Researcher: The target is a single-stranded DNA-binding protein from Bacteroidota, possibly just one domain of it. The binder is a nanobody, numbered sequentially along its chain.

Target: MNQVQNSVTLIGNLGKDPQPINTQKDDTTMISFSLATNEVYNNKQGEKVTTTQWHRCVAFGKKAEVIKQYAQKGSKMAVQGSLRYTRYTDKEGVERFSVDITVNDFAFLDSKPEAQSA

Starting binder: QVQLVESGGGLVQPGGSLRLSCAASGFTLSDYDNYWVRQAPGKGPEWLSHMSDDGSTIKYTDSVKGRFTISRDNAKNTLYLQMNSLKPDDTAVYYCVAQYDMFPEYPYWGQGTQVTVSS

Predicted complex (target, then binder):
Amino acid sequence: MNQVQNSVTLIGNLGKDPQPINTQKDDTTMISFSLATNEVYNNKQGEKVTTTQWHRCVAFGKKAEVIKQYAQKGSKMAVQGSLRYTRYTDKEGVERFSVDITVNDFAFLDSKPEAQSA
Amino acid sequence: QVQLVESGGGLVQPGGSLRLSCAASGFTLSDYDNYWVRQAPGKGPEWLSHMSDDGSTIKYTDSVKGRFTISRDNAKNTLYLQMNSLKPDDTAVYYCVAQYDMFPEYPYWGQGTQVTVSS
């Protein structure tokens, strides 16, 4: 598999606990979570500014089960995955695009988060 | 198993009141924006009321303002719609919806509960 074609690597903190997503396939676990990344820079006046970016992450199967069990709001994680574009119709009937990162691999980077009941 | 189950619908005379409940399981309602939506026969869905995930913003469509009240009991993980001064035009199937603002393409919908307002 050639990751150079579509690969994203992020390190950040979860904004909320991972959330389940209902799927059409009952045997596949699917979850979502947001991951915050921060960039610190000096503005034109020499002041430190922190900019936060929120990344949408989706995980499937065994990876999803592990993330749901062990990750929580504030957990620090490394995520490697692929960009995926999805179309949906919003509540006003307008076609929208969303982009998310399908998790391929991950690591927990904080000390021993407690497991959550599934 | 993520699920929303509405209850409390039924037949009521004009001017009457009903309280709808929507019990959530498998997820926490207060992590999501919550809505009540109704669909009358032959019409498209009407989004009636919105409560933000933290409860700080509550909105209503004009047709129900002053008559309907959305509320949520976080300890019971349950959303409510108090419906007063009911009119025949309120006859519809009522749904609760939970939508996470970061993943709006994956809303949860309940099965719906029928409300019929007639003499």

Where does it sit?

Modeller: Its CDR3 lies across target strands bearing Ser32, Arg56 and Tyr88, while CDR1 and CDR2 meet the loop around Lys16 and Gln19. All structures and outcomes here are computed, not measured. Each variant is compared with the parent, the best design so far.

Researcher: Does Tyr35→Arg, in CDR1, leave affinity intact?

Modeller: No, predicted affinity drops. Tyr35 only grazes target Lys91, and with arginine the binder has no reliable placement. A positive charge near that lysine may be unwelcome.

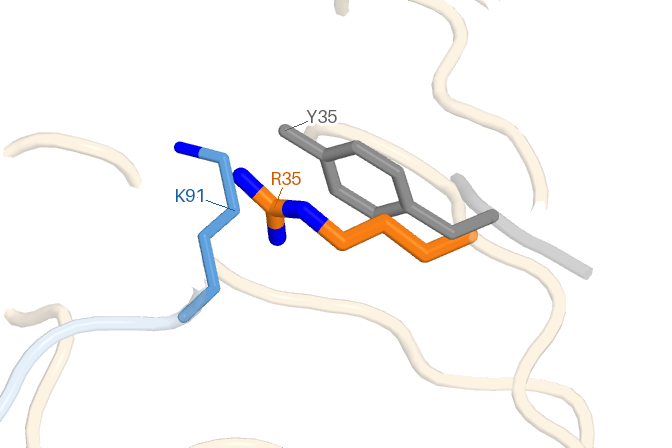
Tyr35→Arg near target Lys91, with the old side chain gray, the new one orange and target residues blue. These views use one predicted model apiece and draw its polar contacts as dashes; the discussion ignores those that don't recur across predictions.

Researcher: Which way, if any, would Tyr106→His in CDR3 move binding?

Modeller: Downward, in the prediction. Tyrosine rests against target Ile21 and Met30, whereas histidine leaves the pose uncertain. The smaller, more polar ring probably covers this greasy patch poorly.

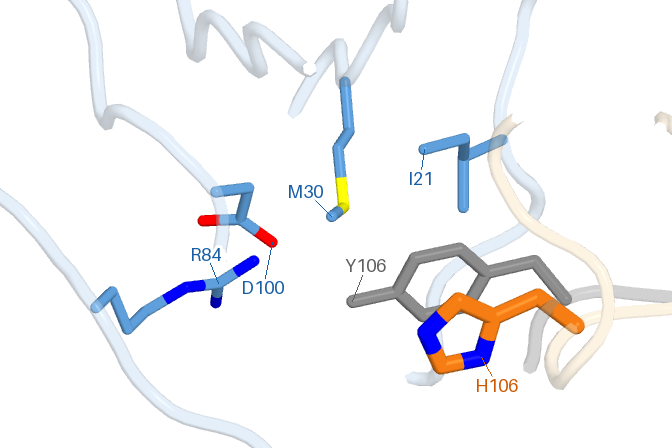
Tyr106→His, laid onto the parent's pose, with target Ile21, Met30, Arg84 and Asp100.

Researcher: With Tyr32→Phe in CDR1 as the only difference, would binding stay the same?

Modeller: No, it is predicted to increase, making this the parent. The ring still lies against target Gln19 but loses its hydrogen bond there. Binder Asp31 also loses its bond to Gln19 and leans on target Lys16. The hydroxyl seems dispensable, though the contacts don't explain the gain.

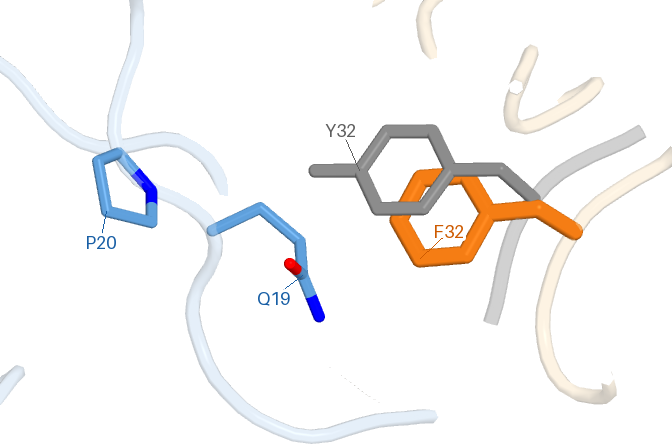
Tyr32→Phe with target Gln19 and Pro20.

Researcher: Does affinity survive Asp53→Asn, in CDR2?

Modeller: Yes, predicted affinity is about the same, and the parent stays. The neutral amide gives up a salt bridge to target Lys16. Hydrogen bonds from binder Asp31 to Lys16 and binder Tyr100 to target Ser34 also go, apparently at little net cost.

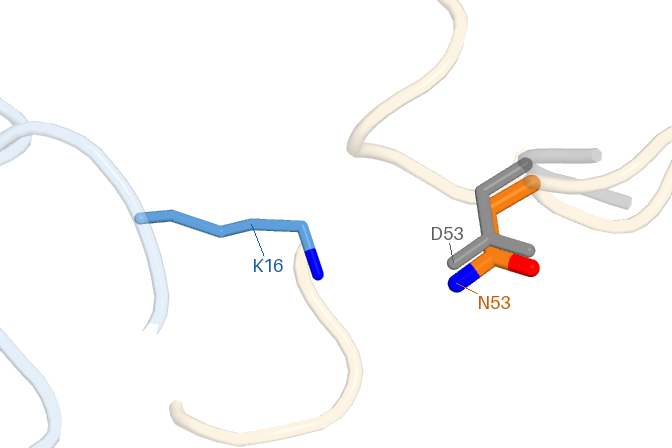
Asp53→Asn with target Lys16.

Researcher: Where would Tyr100→Gly, in CDR3, take binding?

Modeller: Nowhere much, by prediction, so the edit isn't kept. Tyrosine touches target Lys16 and hydrogen-bonds to Ser34; glycine makes no lasting contact. Binder Asp31 and Asp53 lose contacts with Lys16 too. The tyrosine seems to contribute little overall.

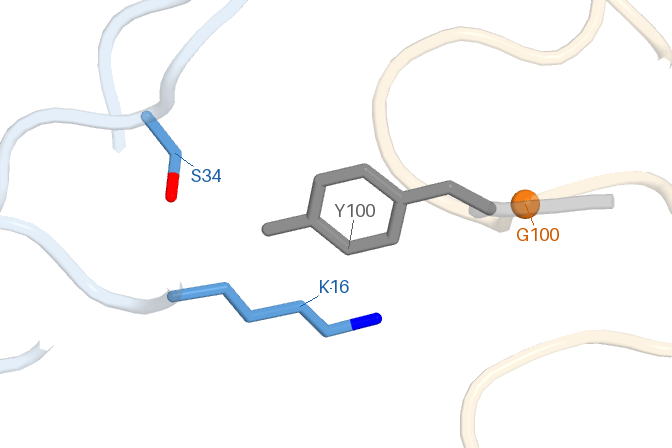
Tyr100→Gly with target Lys16 and Ser34.

Researcher: If only Phe103→His changed, in CDR3, would binding hold?

Modeller: No, computed binding falls sharply. Phenylalanine nestles against target Ser32, Phe33 and Arg56, and with histidine no dependable pose emerges. This spot likely needs a large nonpolar ring.

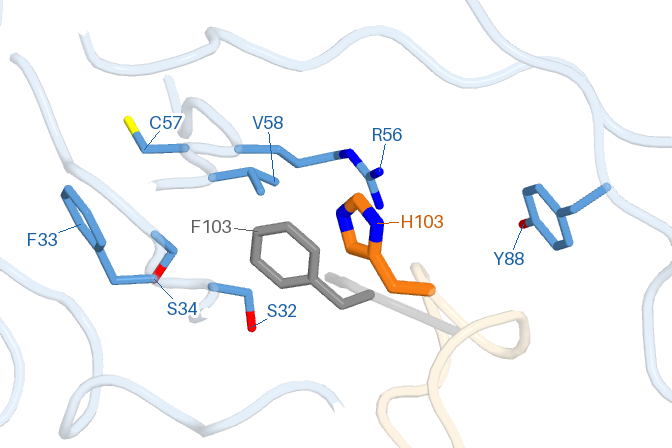
Phe103→His, laid onto the parent's pose, with target Ser32, Phe33, Arg56 and their neighbours.

Researcher: Does Gly26→Ile in CDR1 preserve affinity?

Modeller: No, modelled affinity drops. Glycine has no stable contact, and isoleucine just brushes target Pro20, where binder Tyr108 replaces Val2 as a packing partner. The loop may need glycine's backbone freedom.

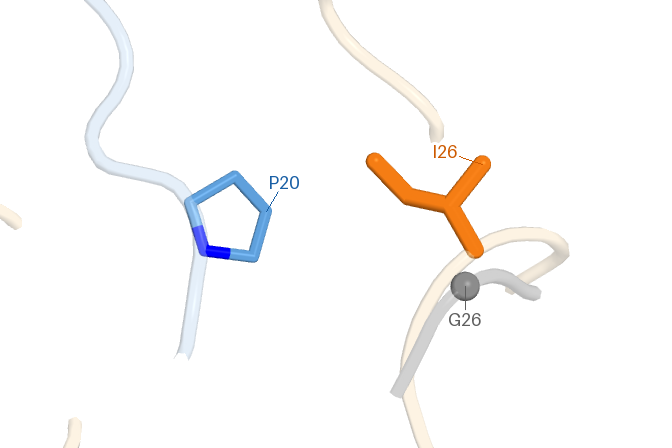
Gly26→Ile with target Pro20.

Researcher: In what direction would Glu105→Asp, in CDR3, shift binding?

Modeller: Downward, as computed. Both acids form a salt bridge with target Arg56, lie against Tyr88 and sit near the like charge of Asp100. Only glutamate hydrogen-bonds to target Ser98, so its extra reach probably matters.

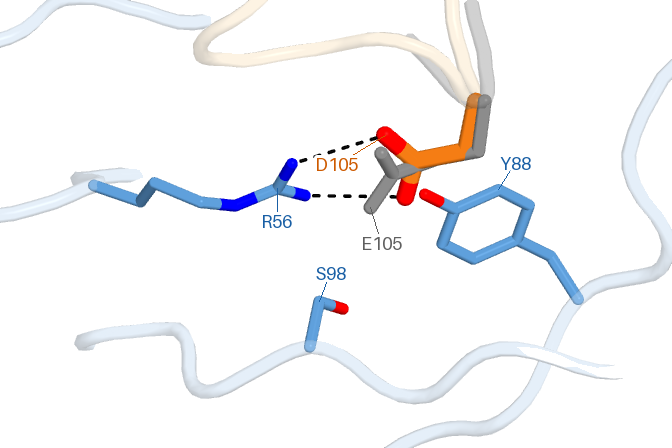
Glu105→Asp with target Arg56, Tyr88 and Ser98.

Researcher: Would binding be unchanged with Tyr100→Leu alone?

Modeller: No, it is expected to increase, and this becomes the parent. Leucine trades tyrosine's contacts with target Lys16 and Ser34 for packing against Gln19. Binder Asp31 stops packing on Lys16, and Met102 on Ser34. A medium-sized nonpolar side chain may simply fit better.

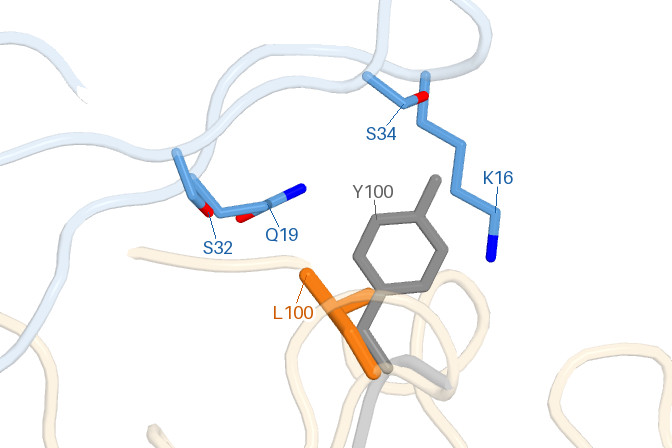
Tyr100→Leu with target Lys16, Gln19, Ser32 and Ser34.

Researcher: Is affinity intact after Asp53→Glu?

Modeller: Yes, predicted affinity holds about level, so aspartate stays. Either acid pairs with target Lys16, whose flexible side chain can presumably accommodate both lengths.

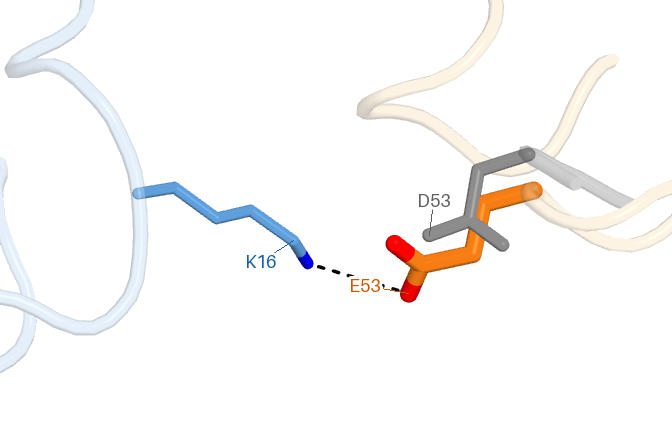
Asp53→Glu with target Lys16.

Researcher: How would Tyr108→Leu, at the end of CDR3, move binding?

Modeller: Strongly upward in the prediction, and it is carried forward. Tyrosine hydrogen-bonds to the backbone of target Pro20 and touches Asn22; leucine lies along Ile21, Asn22 and Thr23. The binder's N-terminus engages too: Gln1 meets target Gln24, while Val2 touches Thr23 and forms a backbone-to-backbone hydrogen bond with Gln24. Leucine may let this loop settle closer, outweighing binder Asp31's lost bond to target Lys16 and Met102's lost contact with target Trp54.

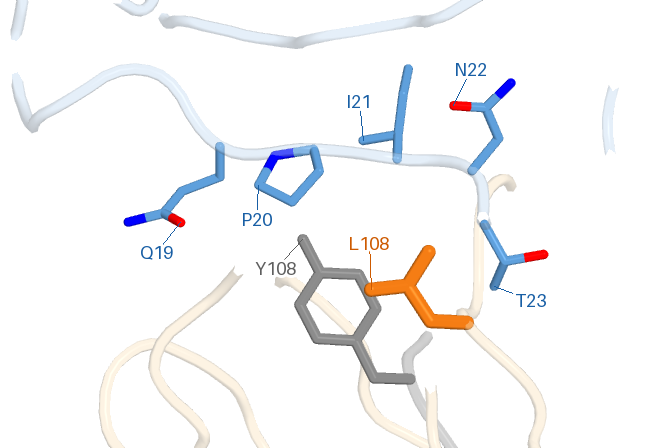
Tyr108→Leu with the target stretch from Gln19 to Thr23.

Researcher: If Asp53→Asn were the only difference from this parent, would binding stay the same?

Modeller: No, here it is predicted to decrease. Aspartate now only skims target Lys16, asparagine has no persistent contact, and binder Gln1 loses target Gln24. These contacts don't readily explain why a previously neutral edit now costs something.

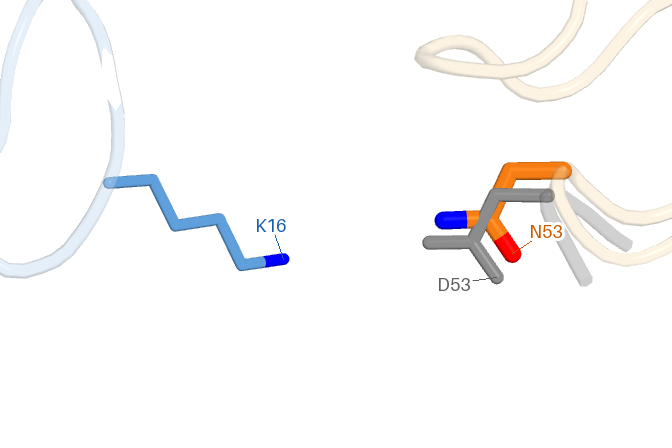
Asp53→Asn in the Leu108 parent, with target Lys16.

Researcher: Does Leu100→Trp leave affinity intact?

Modeller: No, predicted affinity drops steeply. Tryptophan keeps target Gln19 and adds Lys16, Ser32 and Phe33, and binder Asp31, Met102 and Phe103 gain contacts too. But binder Tyr106 comes off target Met30. The bulky ring may disturb how CDR3 sits, despite touching more.

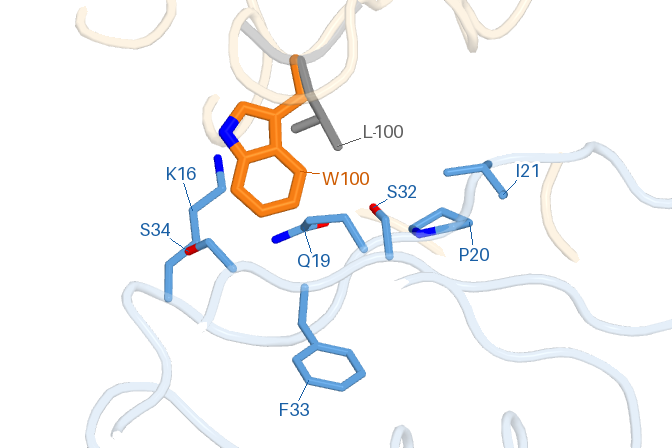
Leu100→Trp with target Lys16, Gln19, Ser32, Phe33 and their neighbours.

Researcher: Which way would Phe103→Ile send binding?

Modeller: Far downward, as modelled. Phenylalanine contacts target Ser32, Phe33, Arg56 and Val58, while isoleucine yields no trustworthy pose. Taken with histidine, this suggests that neither greasiness nor a ring is enough alone.

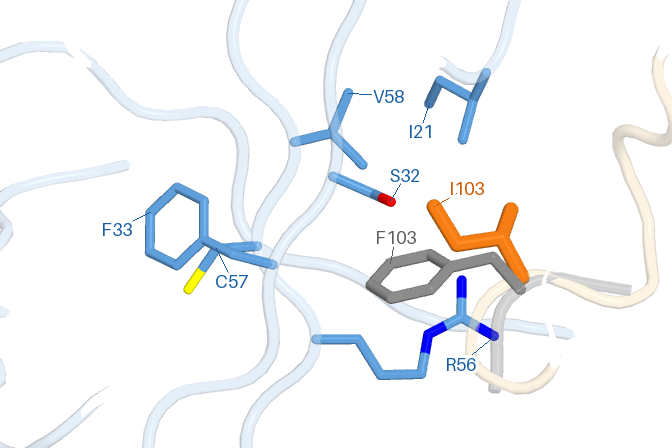
Phe103→Ile, laid onto the parent's pose, with target Ser32, Phe33, Arg56, Val58 and their neighbours.

Researcher: With just Tyr106→Glu, would binding remain the same?

Modeller: No, it is predicted to fall greatly. In this parent, tyrosine covers target Ile21 and Met30 and hydrogen-bonds to Arg84 and Asp100. With glutamate the binder's position is unresolved. An acid probably suits neither the nonpolar patch nor nearby Asp100.

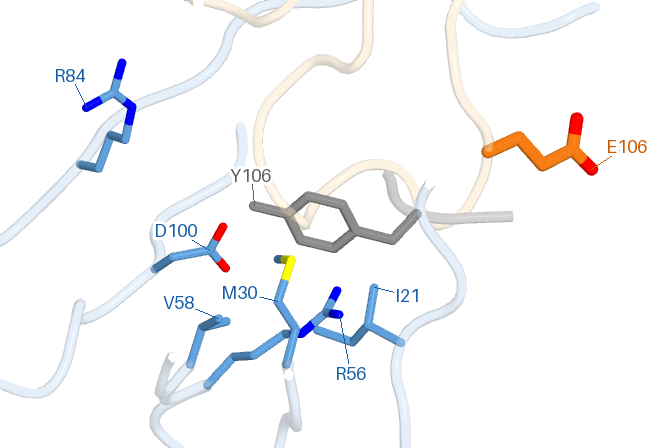
Tyr106→Glu with target Ile21, Met30, Arg84, Asp100 and their neighbours.

Researcher: Does affinity hold up under Glu105→Tyr?

Modeller: No, computed affinity suffers a large drop. Tyrosine lies against target Thr86, Tyr88, Ser98 and Asp100, hydrogen-bonding to the last two. However, the salt bridge to Arg56 goes, as does binder Tyr106's bond to Asp100. With the aspartate result, this suggests both charge and reach count.

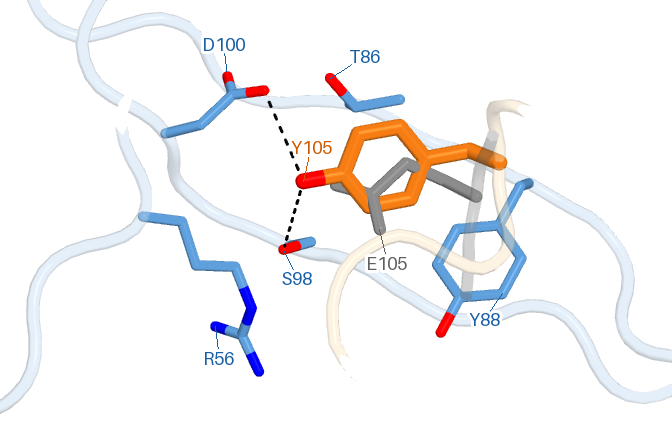
Glu105→Tyr with target Arg56, Thr86, Tyr88, Ser98 and Asp100.

Researcher: In what direction would Leu108→Ile move binding?

Modeller: Sharply downward, by prediction. Leucine's packing along target Ile21 to Thr23 gives way to glancing contact with Pro20 and Asn22. Binder Phe103 gains target Cys57, but Gln1 and Val2 let go of target Thr23 and Gln24. Branching next to the backbone may be the wrong shape.

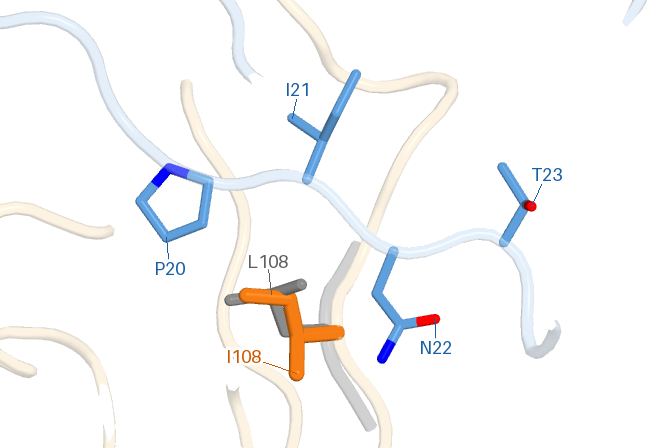
Leu108→Ile with target Pro20, Ile21, Asn22 and Thr23.

Researcher: If Leu108→Thr were the sole change, would binding stay put?

Modeller: No, predicted binding is much weaker. Threonine keeps none of leucine's contacts, the binder shifts position, and the same N-terminal contacts vanish. It branches like isoleucine and is smaller and more polar, which probably suits this loop poorly.

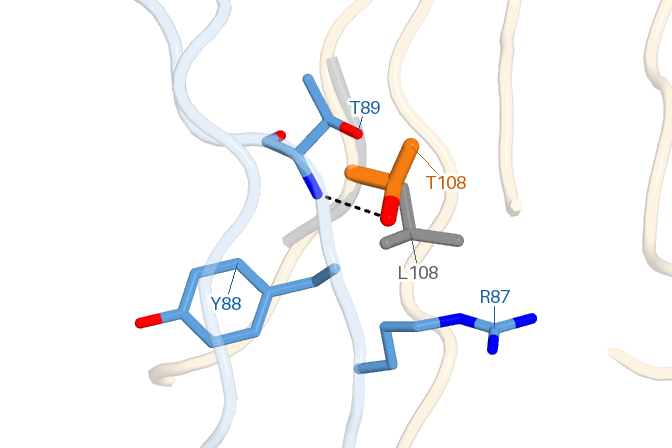
Leu108→Thr, with the parent laid onto the new pose, and target Arg87, Tyr88 and Thr89.

Researcher: Which design is best overall?

Modeller: The one with Tyr32→Phe + Tyr100→Leu + Tyr108→Leu. It is predicted to bind far better than the start, with a confidently modelled interface.

Final binder: QVQLVESGGGLVQPGGSLRLSCAASGFTLSDFDNYWVRQAPGKGPEWLSHMSDDGSTIKYTDSVKGRFTISRDNAKNTLYLQMNSLKPDDTAVYYCVAQLDMFPEYPLWGQGTQVTVSS

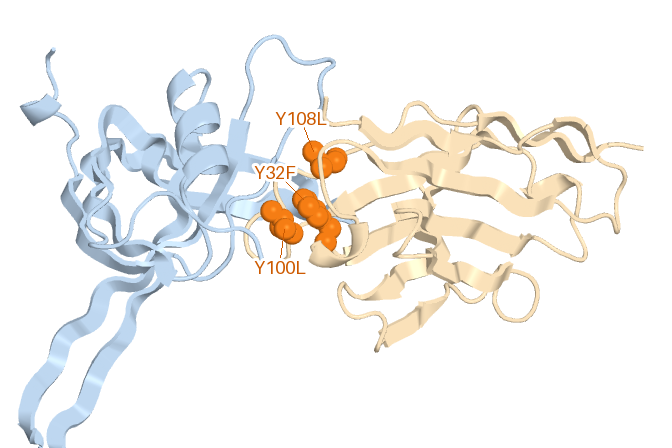
The final complex, with the target pale blue, the binder pale orange and the side chains that differ from the start as orange spheres.

Researcher: What does this target want from a binder?

Modeller: The predictions favor a CDR3 anchored by Phe103 against target Ser32, Phe33 and Arg56, a long acid at 105 reaching target Arg56 and Ser98, and Tyr106 covering target Ile21 and Met30 with its hydroxyl available for hydrogen bonds. They favor leucine at binder position 108, along target Ile21 to Thr23, with the N-terminus lying against that loop. Near target Gln19, they prefer nonpolar Phe32 and Leu100. Glycine is worth keeping at 26, as is an acid at 53, where length seems to matter little.

They argue against arginine at 35, tryptophan at 100, smaller replacements at 103 and 106, a shorter or uncharged residue at 105, and branching next to the backbone at 108. Throughout, fit appears to matter more than the number of contacts.